Scientist: An exposed histidine, the hallmark of Hpt phosphorelay domains, sits in the binding site of this target, an Hpt domain-containing protein from Lachnospiraceae.

The target sequence is MTLQELYEKLGGNYEGILERFGKEERIQRFVLLFLKDDSYDLFLGEFEKQNISEAFRAIHTLKGVCMNLGFEALFAPVNEITEALRREDLQKGEEWKESLVSEYKRHIELIRKYERECHGC

The starting design, a 66-residue minibinder, is MSEAEELEKFSEEKIAEFKEIASKNPEAMELFDRIMKVAEERKSERPEDLEPYMKYAFKLFKELAQ

In silico complex, binder last:
């Protein structure tokens, strides 16, 4: 699977990210670095405890990750939860939680498949 | 007001740090310039998202510079 094919399956913005970073090698390295990011797990833990401030910091961090990597499909639920928690609206945040979980799992699974198939990773 | 001023000062100090690192080779400087271009666009459009963008952008920069 190519990096462009990965982004097509993710529903991400490969063209925009290539223009932004200039080199496919940079994007490949940065996409694999995403597998080590802790913000999703931190968000879920803090959100389940209803720690709005800490949950907001975590989801806002994950928003920054999505913005940098062009993960537009994951960005959508991340952004909705970010804005919900900025308003301290736990109910609205909960409405987007399953979409976030689904998209995050899908991104992780596809990126790990890419990593296994990637020669020289 | 003081929160906004503290955030801007933190951002400026961090940017200066990474610019110093970037000035040591053309590959790093090229990536720094690309990051700053996007940062200026973000600052104009959605300034509340600048910090999370910059934090991760500089994490990526640090990874490349190593």
């Amino acid at each position: 699977m190519t990096l462009q094919e990965l982004y097509e399956k993710l529903g991400g913005n490969y063209e925009g990210i290539l223009e932004r970073f200039g080199k496919e090698e940079r994007i490949q390295r940065f996409v694999l670095l995403f597998l080590k990011d802790d913000s999703y797990d931190l968000f879920l833990g803090e959100f389940e405890k209803q720690n709005i401030s800490e949950a907001f910091r975590a989801i806002h961090t994950l928003k920054g990750v999505c913005m940098n990597l062009g993960f537009e499909a994951l960005f959508a639920p991340v952004n909705e939860i970010t804005e919900a928690l900025r308003r301290e609206d736990l109910q609205k945040g909960e409405e987007w939680k399953e979409s976030l979980v689904s998209e995050y799992k899908r991104h992780i699974e596809l990126i790990r498949k890419y990593e296994r198939e990637c020669h020289g990773c | 007001m003081s929160e906004a001023e503290e955030l801007e000062k933190f951002s400026e100090e961090k940017i200066a740090e990474f610019k110093e690192i970037a000035s040591k080779n053309p590959e790093a400087m090229e990536l720094f310039d690309r990051i700053m271009k996007v940062a200026e666009e973000r600052k104009s459009e959605r300034p509340e998202d600048l910090e999370p963008y910059m934090k991760y952008a500089f994490k990526l920069f640090k990874e490349l510079a190593q």

Colleague: Every structure and outcome here is computed, and none comes from measurement. Each variant is compared with the baseline, meaning the best design so far, and mutations are always in the binder.

Scientist: Take L31Q, D49M and L60V together. On helix 2, L31 rests against target F21 and R26. On helix 3, D49 forms salt bridges with target K63 and R86, hydrogen-bonds to H60 and touches M67, while L60 meets target F21, F30 and N68. What happens to complex formation?

Colleague: It is predicted to be strongly disfavoured, so the starting design stays. No reliable bound arrangement emerges. Losing two leucines from an aromatic patch and an acid from a basic one could each hurt, but their effects cannot be separated.

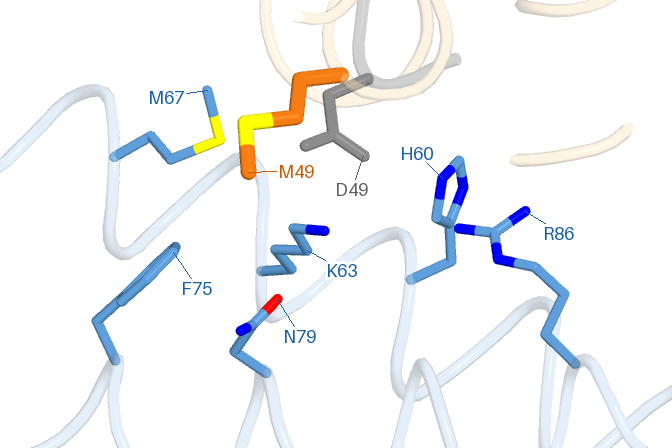
D49M near target H60, K63, M67 and R86, with the old side chain gray, the new one orange and target residues blue. Each close-up shows one of several predicted models, with close polar atoms joined by dashes; the text counts only contacts that most of the models share.

Scientist: E30D shortens a helix 2 acid that pairs with target R26. Is that better, worse or a tie?

Colleague: Better, by prediction, and it becomes the baseline. D30 keeps the salt bridge, and binder E27 gains a backbone hydrogen bond with target R26. Binder L31 moves from that arginine to target F30, and binder L64 also loses its packing against the arginine. The shorter acid may let this region settle more favourably.

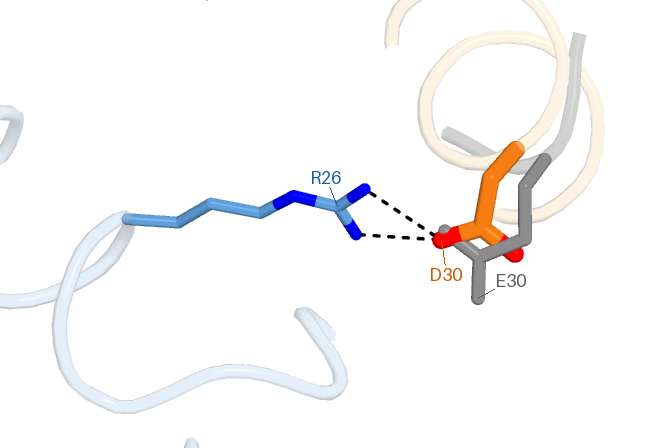
E30D beside target R26.

Scientist: Binder Y53, on helix 3, lies against target N68 and shares a backbone hydrogen bond with it. How does Y53L bind compared with the baseline?

Colleague: About as tightly in the model, so it is not adopted. Leucine keeps the backbone bond and leans on target M67, which suggests an aliphatic side chain can serve in this setting.

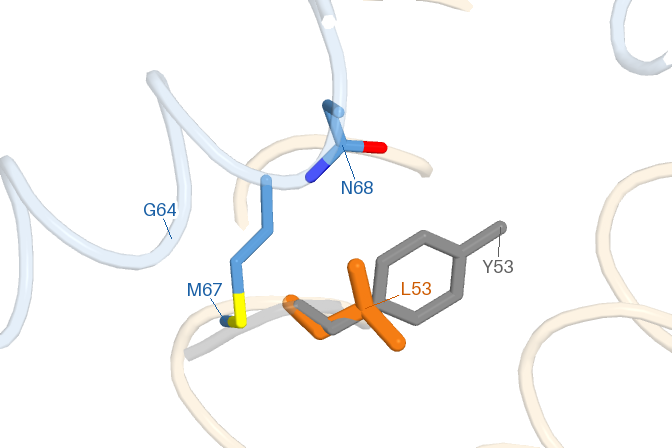
Y53L with target G64, M67 and N68.

Scientist: A57Q enlarges a helix 3 alanine that only grazes target N68. Is it expected to keep, gain or lose binding?

Colleague: It is expected to lose some, so alanine stays. Glutamine hardly engages target N68 either. Binder E48 picks up target H60 and R86, but the new E27 and L31 contacts that came with E30D disappear. The added bulk may disturb how the binder sits.

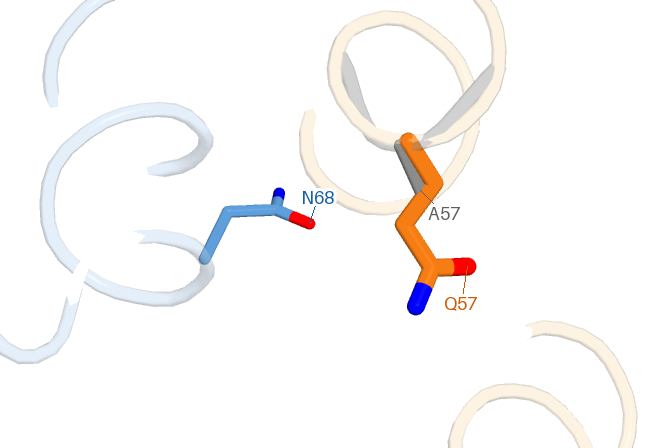
A57Q beside target N68.

Scientist: Consider E3D, E27N and Y56W. E3, on helix 1, has no lasting target contact. E27, on helix 2, pairs with target K23 and R26, and Y56, on helix 3, nestles against target V65, N68 and L69. Does the combination leave binding intact?

Colleague: No, predicted binding is impaired, and the baseline stands. D3 remains unengaged, and N27 replaces the salt bridges with hydrogen bonds. W56 reaches further, adding target L33 and F34 and a hydrogen bond to target D37. Lost charge or added bulk could be responsible, but this variant cannot distinguish them.

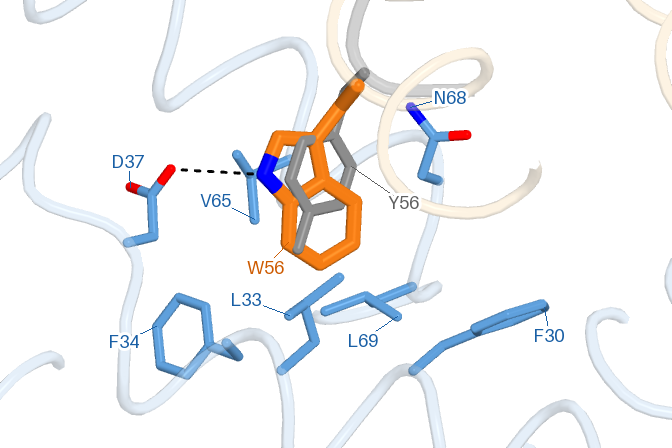
Y56W among target L33, F34, D37, V65, N68 and L69.

Scientist: E27D shortens that same acid facing target K23 and R26. What is the effect on complex formation?

Colleague: It is predicted to be essentially unaffected, and E27 stays. Aspartate keeps both salt bridges and the backbone hydrogen bond, so either length of acid seems able to reach these flexible basic side chains.

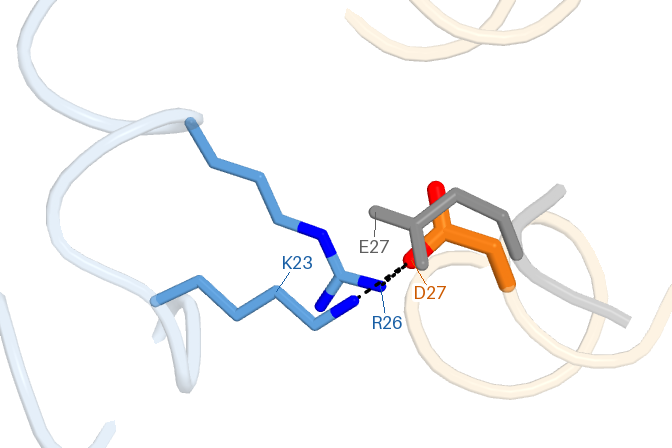
E27D with target K23 and R26.

Scientist: How would you tag Y56W alone, replacing the tyrosine against target V65, N68 and L69: better, worse or tie?

Colleague: Worse, as computed, so tyrosine remains. Tryptophan again adds target L33, F34 and D37, while binder E63 loses its packing against target R29. The larger ring may fit awkwardly despite touching more, and it could account for some of the earlier triple variant's loss.

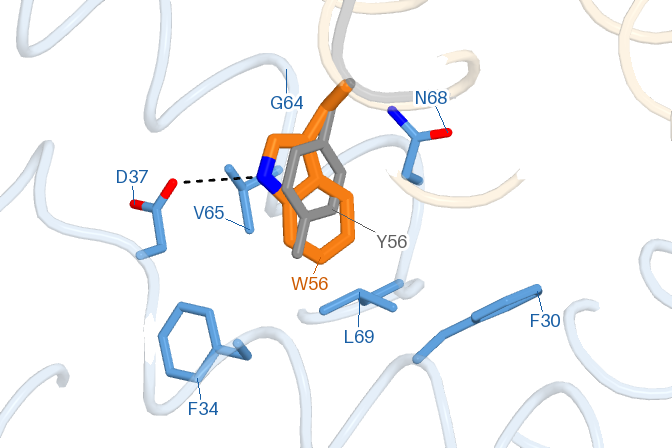
Y56W with target F30, F34, D37, V65, N68 and L69.

Scientist: E3Q removes a helix 1 charge that has no steady partner on the target. Describe its binding relative to the baseline.

Colleague: It is modelled to bind much as the baseline does, and is not kept. Glutamine finds no partner either, which probably explains the tie.

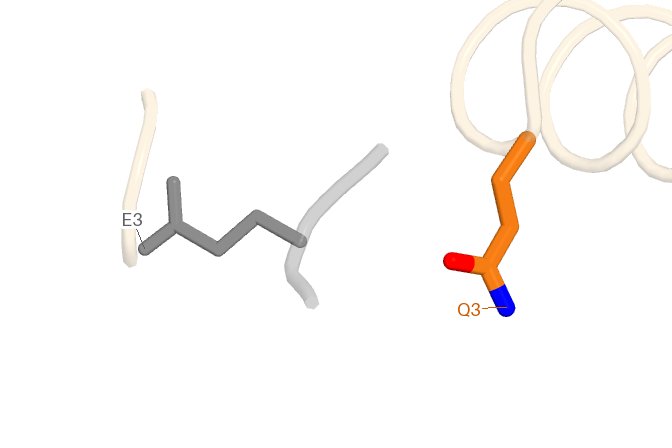
E3Q, with the old binder laid onto the new pose and no target residue close enough to draw.

Scientist: Now take V38E, D49H and E63V. V38, on helix 2, touches target R20. D49 pairs with target K63 and touches M67. E63, on helix 3, has a salt bridge and a backbone bond with target R29 and touches L33. Should binding be kept, gained or lost?

Colleague: A gain is predicted, and all three enter the baseline. E38 forms a salt bridge with target R20. H49 hydrogen-bonds to target K63 and lies against it and M67, while V63 keeps only the backbone bond. Binder Y56 also trades target L69 for G64. Giving the target arginine an acidic partner is a plausible benefit, but no mutation can be credited alone.

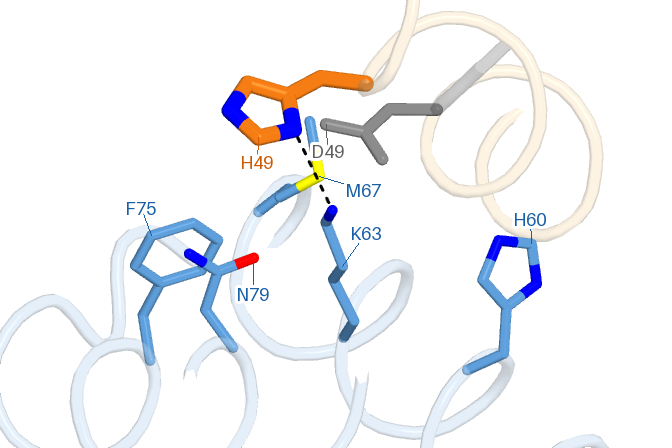
D49H near target H60, K63, M67, F75 and N79.

Scientist: Binder Y53 now contacts target M67 and N68, with its backbone bond in place. Does Y53F leave binding intact?

Colleague: No, predicted binding is severely impaired, so tyrosine stays. Phenylalanine keeps the same contacts, though binder L31 loses target F30. The contacts do not explain so large a drop. Nor does the missing hydroxyl alone, since leucine also lacks it and tied on an earlier baseline.

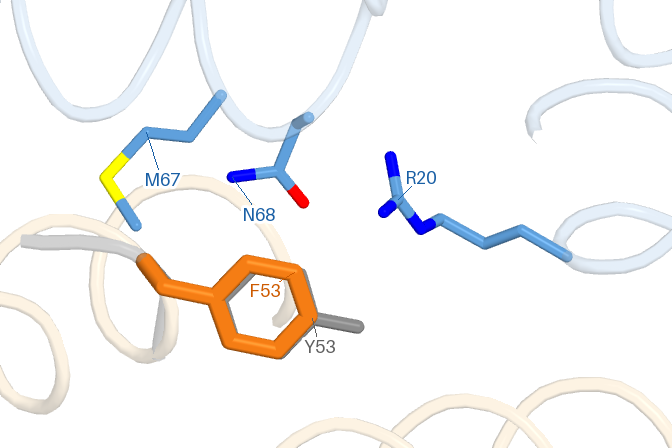
Y53F with target R20, M67 and N68.

Scientist: L7Y changes a helix 1 leucine with no stable target contact. What do you predict for complex formation?

Colleague: It is expected to be largely unaffected, and L7 is retained. Tyrosine also stays clear of the target, so its ring presumably has nothing to add.

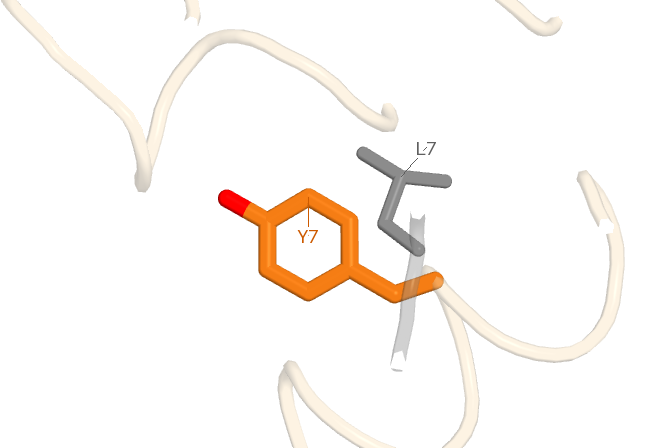
L7Y, with no target residue near enough to show.

Scientist: L64V trims a helix 3 leucine that lies against target R26 and F30 in this baseline. Better, worse or tie?

Colleague: A predicted tie, leaving leucine in place. Valine still reaches target F30 but lets go of R26, suggesting that this contact with the arginine matters little.

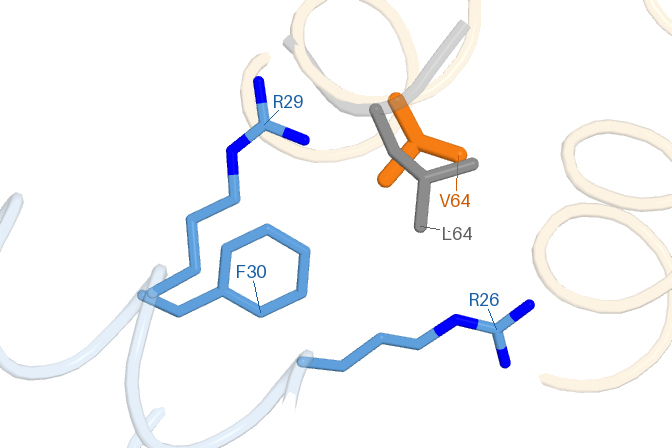
L64V near target R26, R29 and F30.

Scientist: Binder E51, on helix 3, only brushes target H60, the exposed histidine. How does E51L compare with the baseline?

Colleague: It is predicted to bind more tightly and is carried forward. Leucine settles against target H60, and a nonpolar side chain probably covers that ring better than glutamate does. Binder E48 gains contacts with target K63 and R86, and binder V63 with target L33. A few helix 2 contacts lapse, including E27's backbone bond.

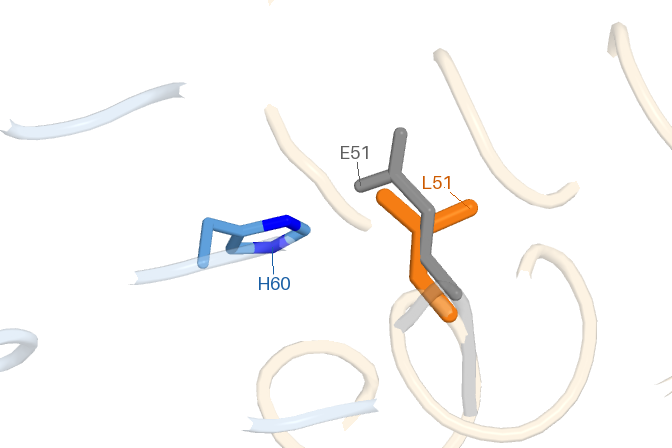
E51L beside target H60.

Scientist: Combine Y53L, A57L and V63D. Y53 contacts target M67 and N68, A57 now has a backbone bond with target N68, and V63 has one with target R29 while touching L33. Is binding likely to hold, rise or fall?

Colleague: It is expected to fall sharply, and none of the three is kept. The binder shifts, putting L53 against target F21, F30 and N68. L57 scarcely reaches target F30, and D63 has no steady contact. Binder E3 also loses the bonds it has by now formed with target H60 and R86. Crowding at position 57 would fit the A57Q result, but that cause is not isolated.

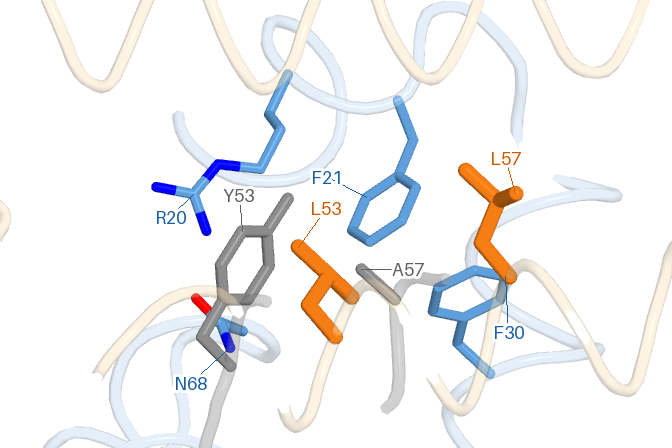
Y53L and A57L near target R20, F21, F30 and N68, with the old binder laid onto the new pose.

Scientist: Binder K19, on helix 1, makes no persistent target contact. Does K19R leave binding intact?

Colleague: Yes, predicted binding is essentially untouched, and lysine stays. Arginine keeps the charge and is equally unengaged, so the target probably sees little difference.

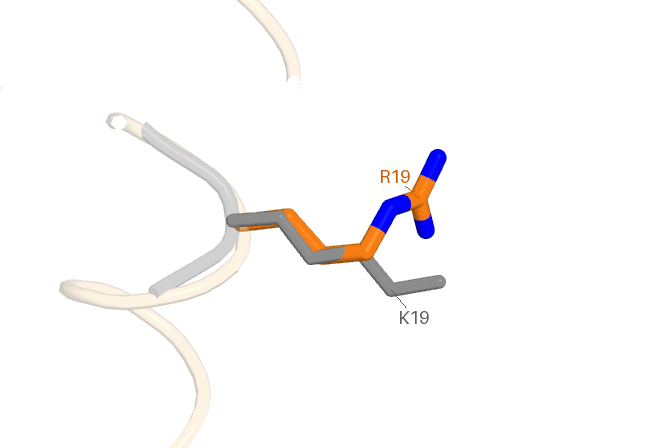
K19R, with no target residue within drawing range.

Scientist: Return to L64V, now that binder L64 only skims target R26 and R29. How does complex formation respond?

Colleague: Again it is predicted to be about the same, and the baseline stands. Valine contacts target F30, and binder L31 gains target R26. Binder D30 loses its packing against that arginine, and binder V63 loses target L33. These exchanges may cancel out.

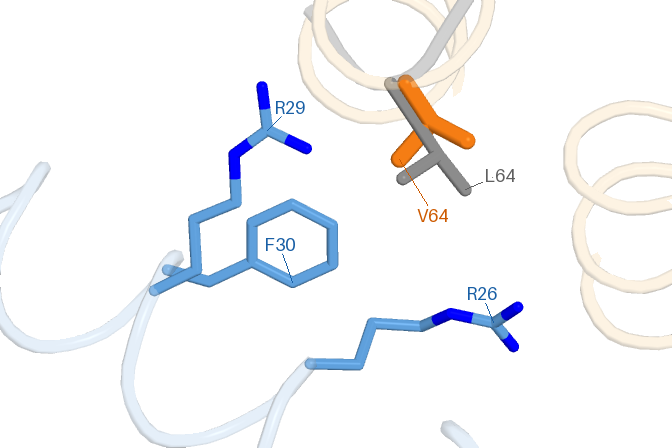
L64V with target R26, R29 and F30.

Scientist: Which design comes out best overall?

Colleague: The one carrying E30D, V38E, D49H, E51L and E63V. It is predicted to be far better than the start, and its interface is modelled with confidence.

Its sequence is MSEAEELEKFSEEKIAEFKEIASKNPEAMDLFDRIMKEAEERKSERPEHLLPYMKYAFKLFKVLAQ

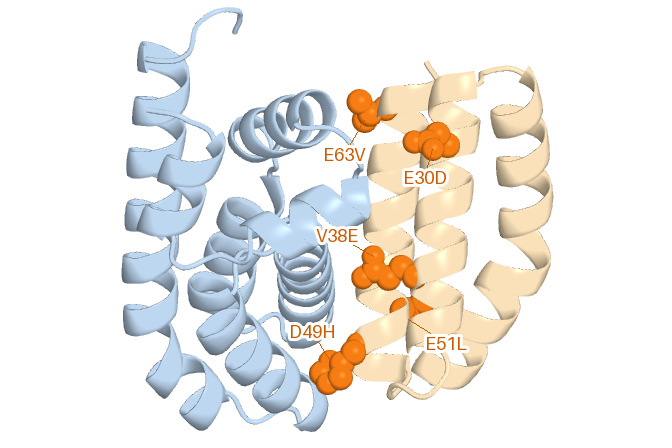
The final complex, with the target pale blue, the binder pale orange and side chains that differ from the start as orange spheres.

Scientist: What does this target want from a binder?

Colleague: The predictions favour acids on helix 2 facing the target's basic residues: either acid at 27 for K23 and R26, aspartate at 30 for R26, and glutamate at 38 for R20. That glutamate is supported only as part of a set with histidine at 49 and valine at 63.

They also favour nonpolar cover for the target's rings, with leucine at 51 against H60. Leucines at 31 and 60 cover target F21 and F30, though neither is varied alone. Around target N68, the favoured arrangement is tyrosines at 53 and 56 with a small alanine at 57.

They argue against tryptophan at 56, phenylalanine at 53, larger side chains at 57, and combining L31Q, D49M and L60V. The single mutations at binder positions 3, 7, 19 and 64 make little predicted difference.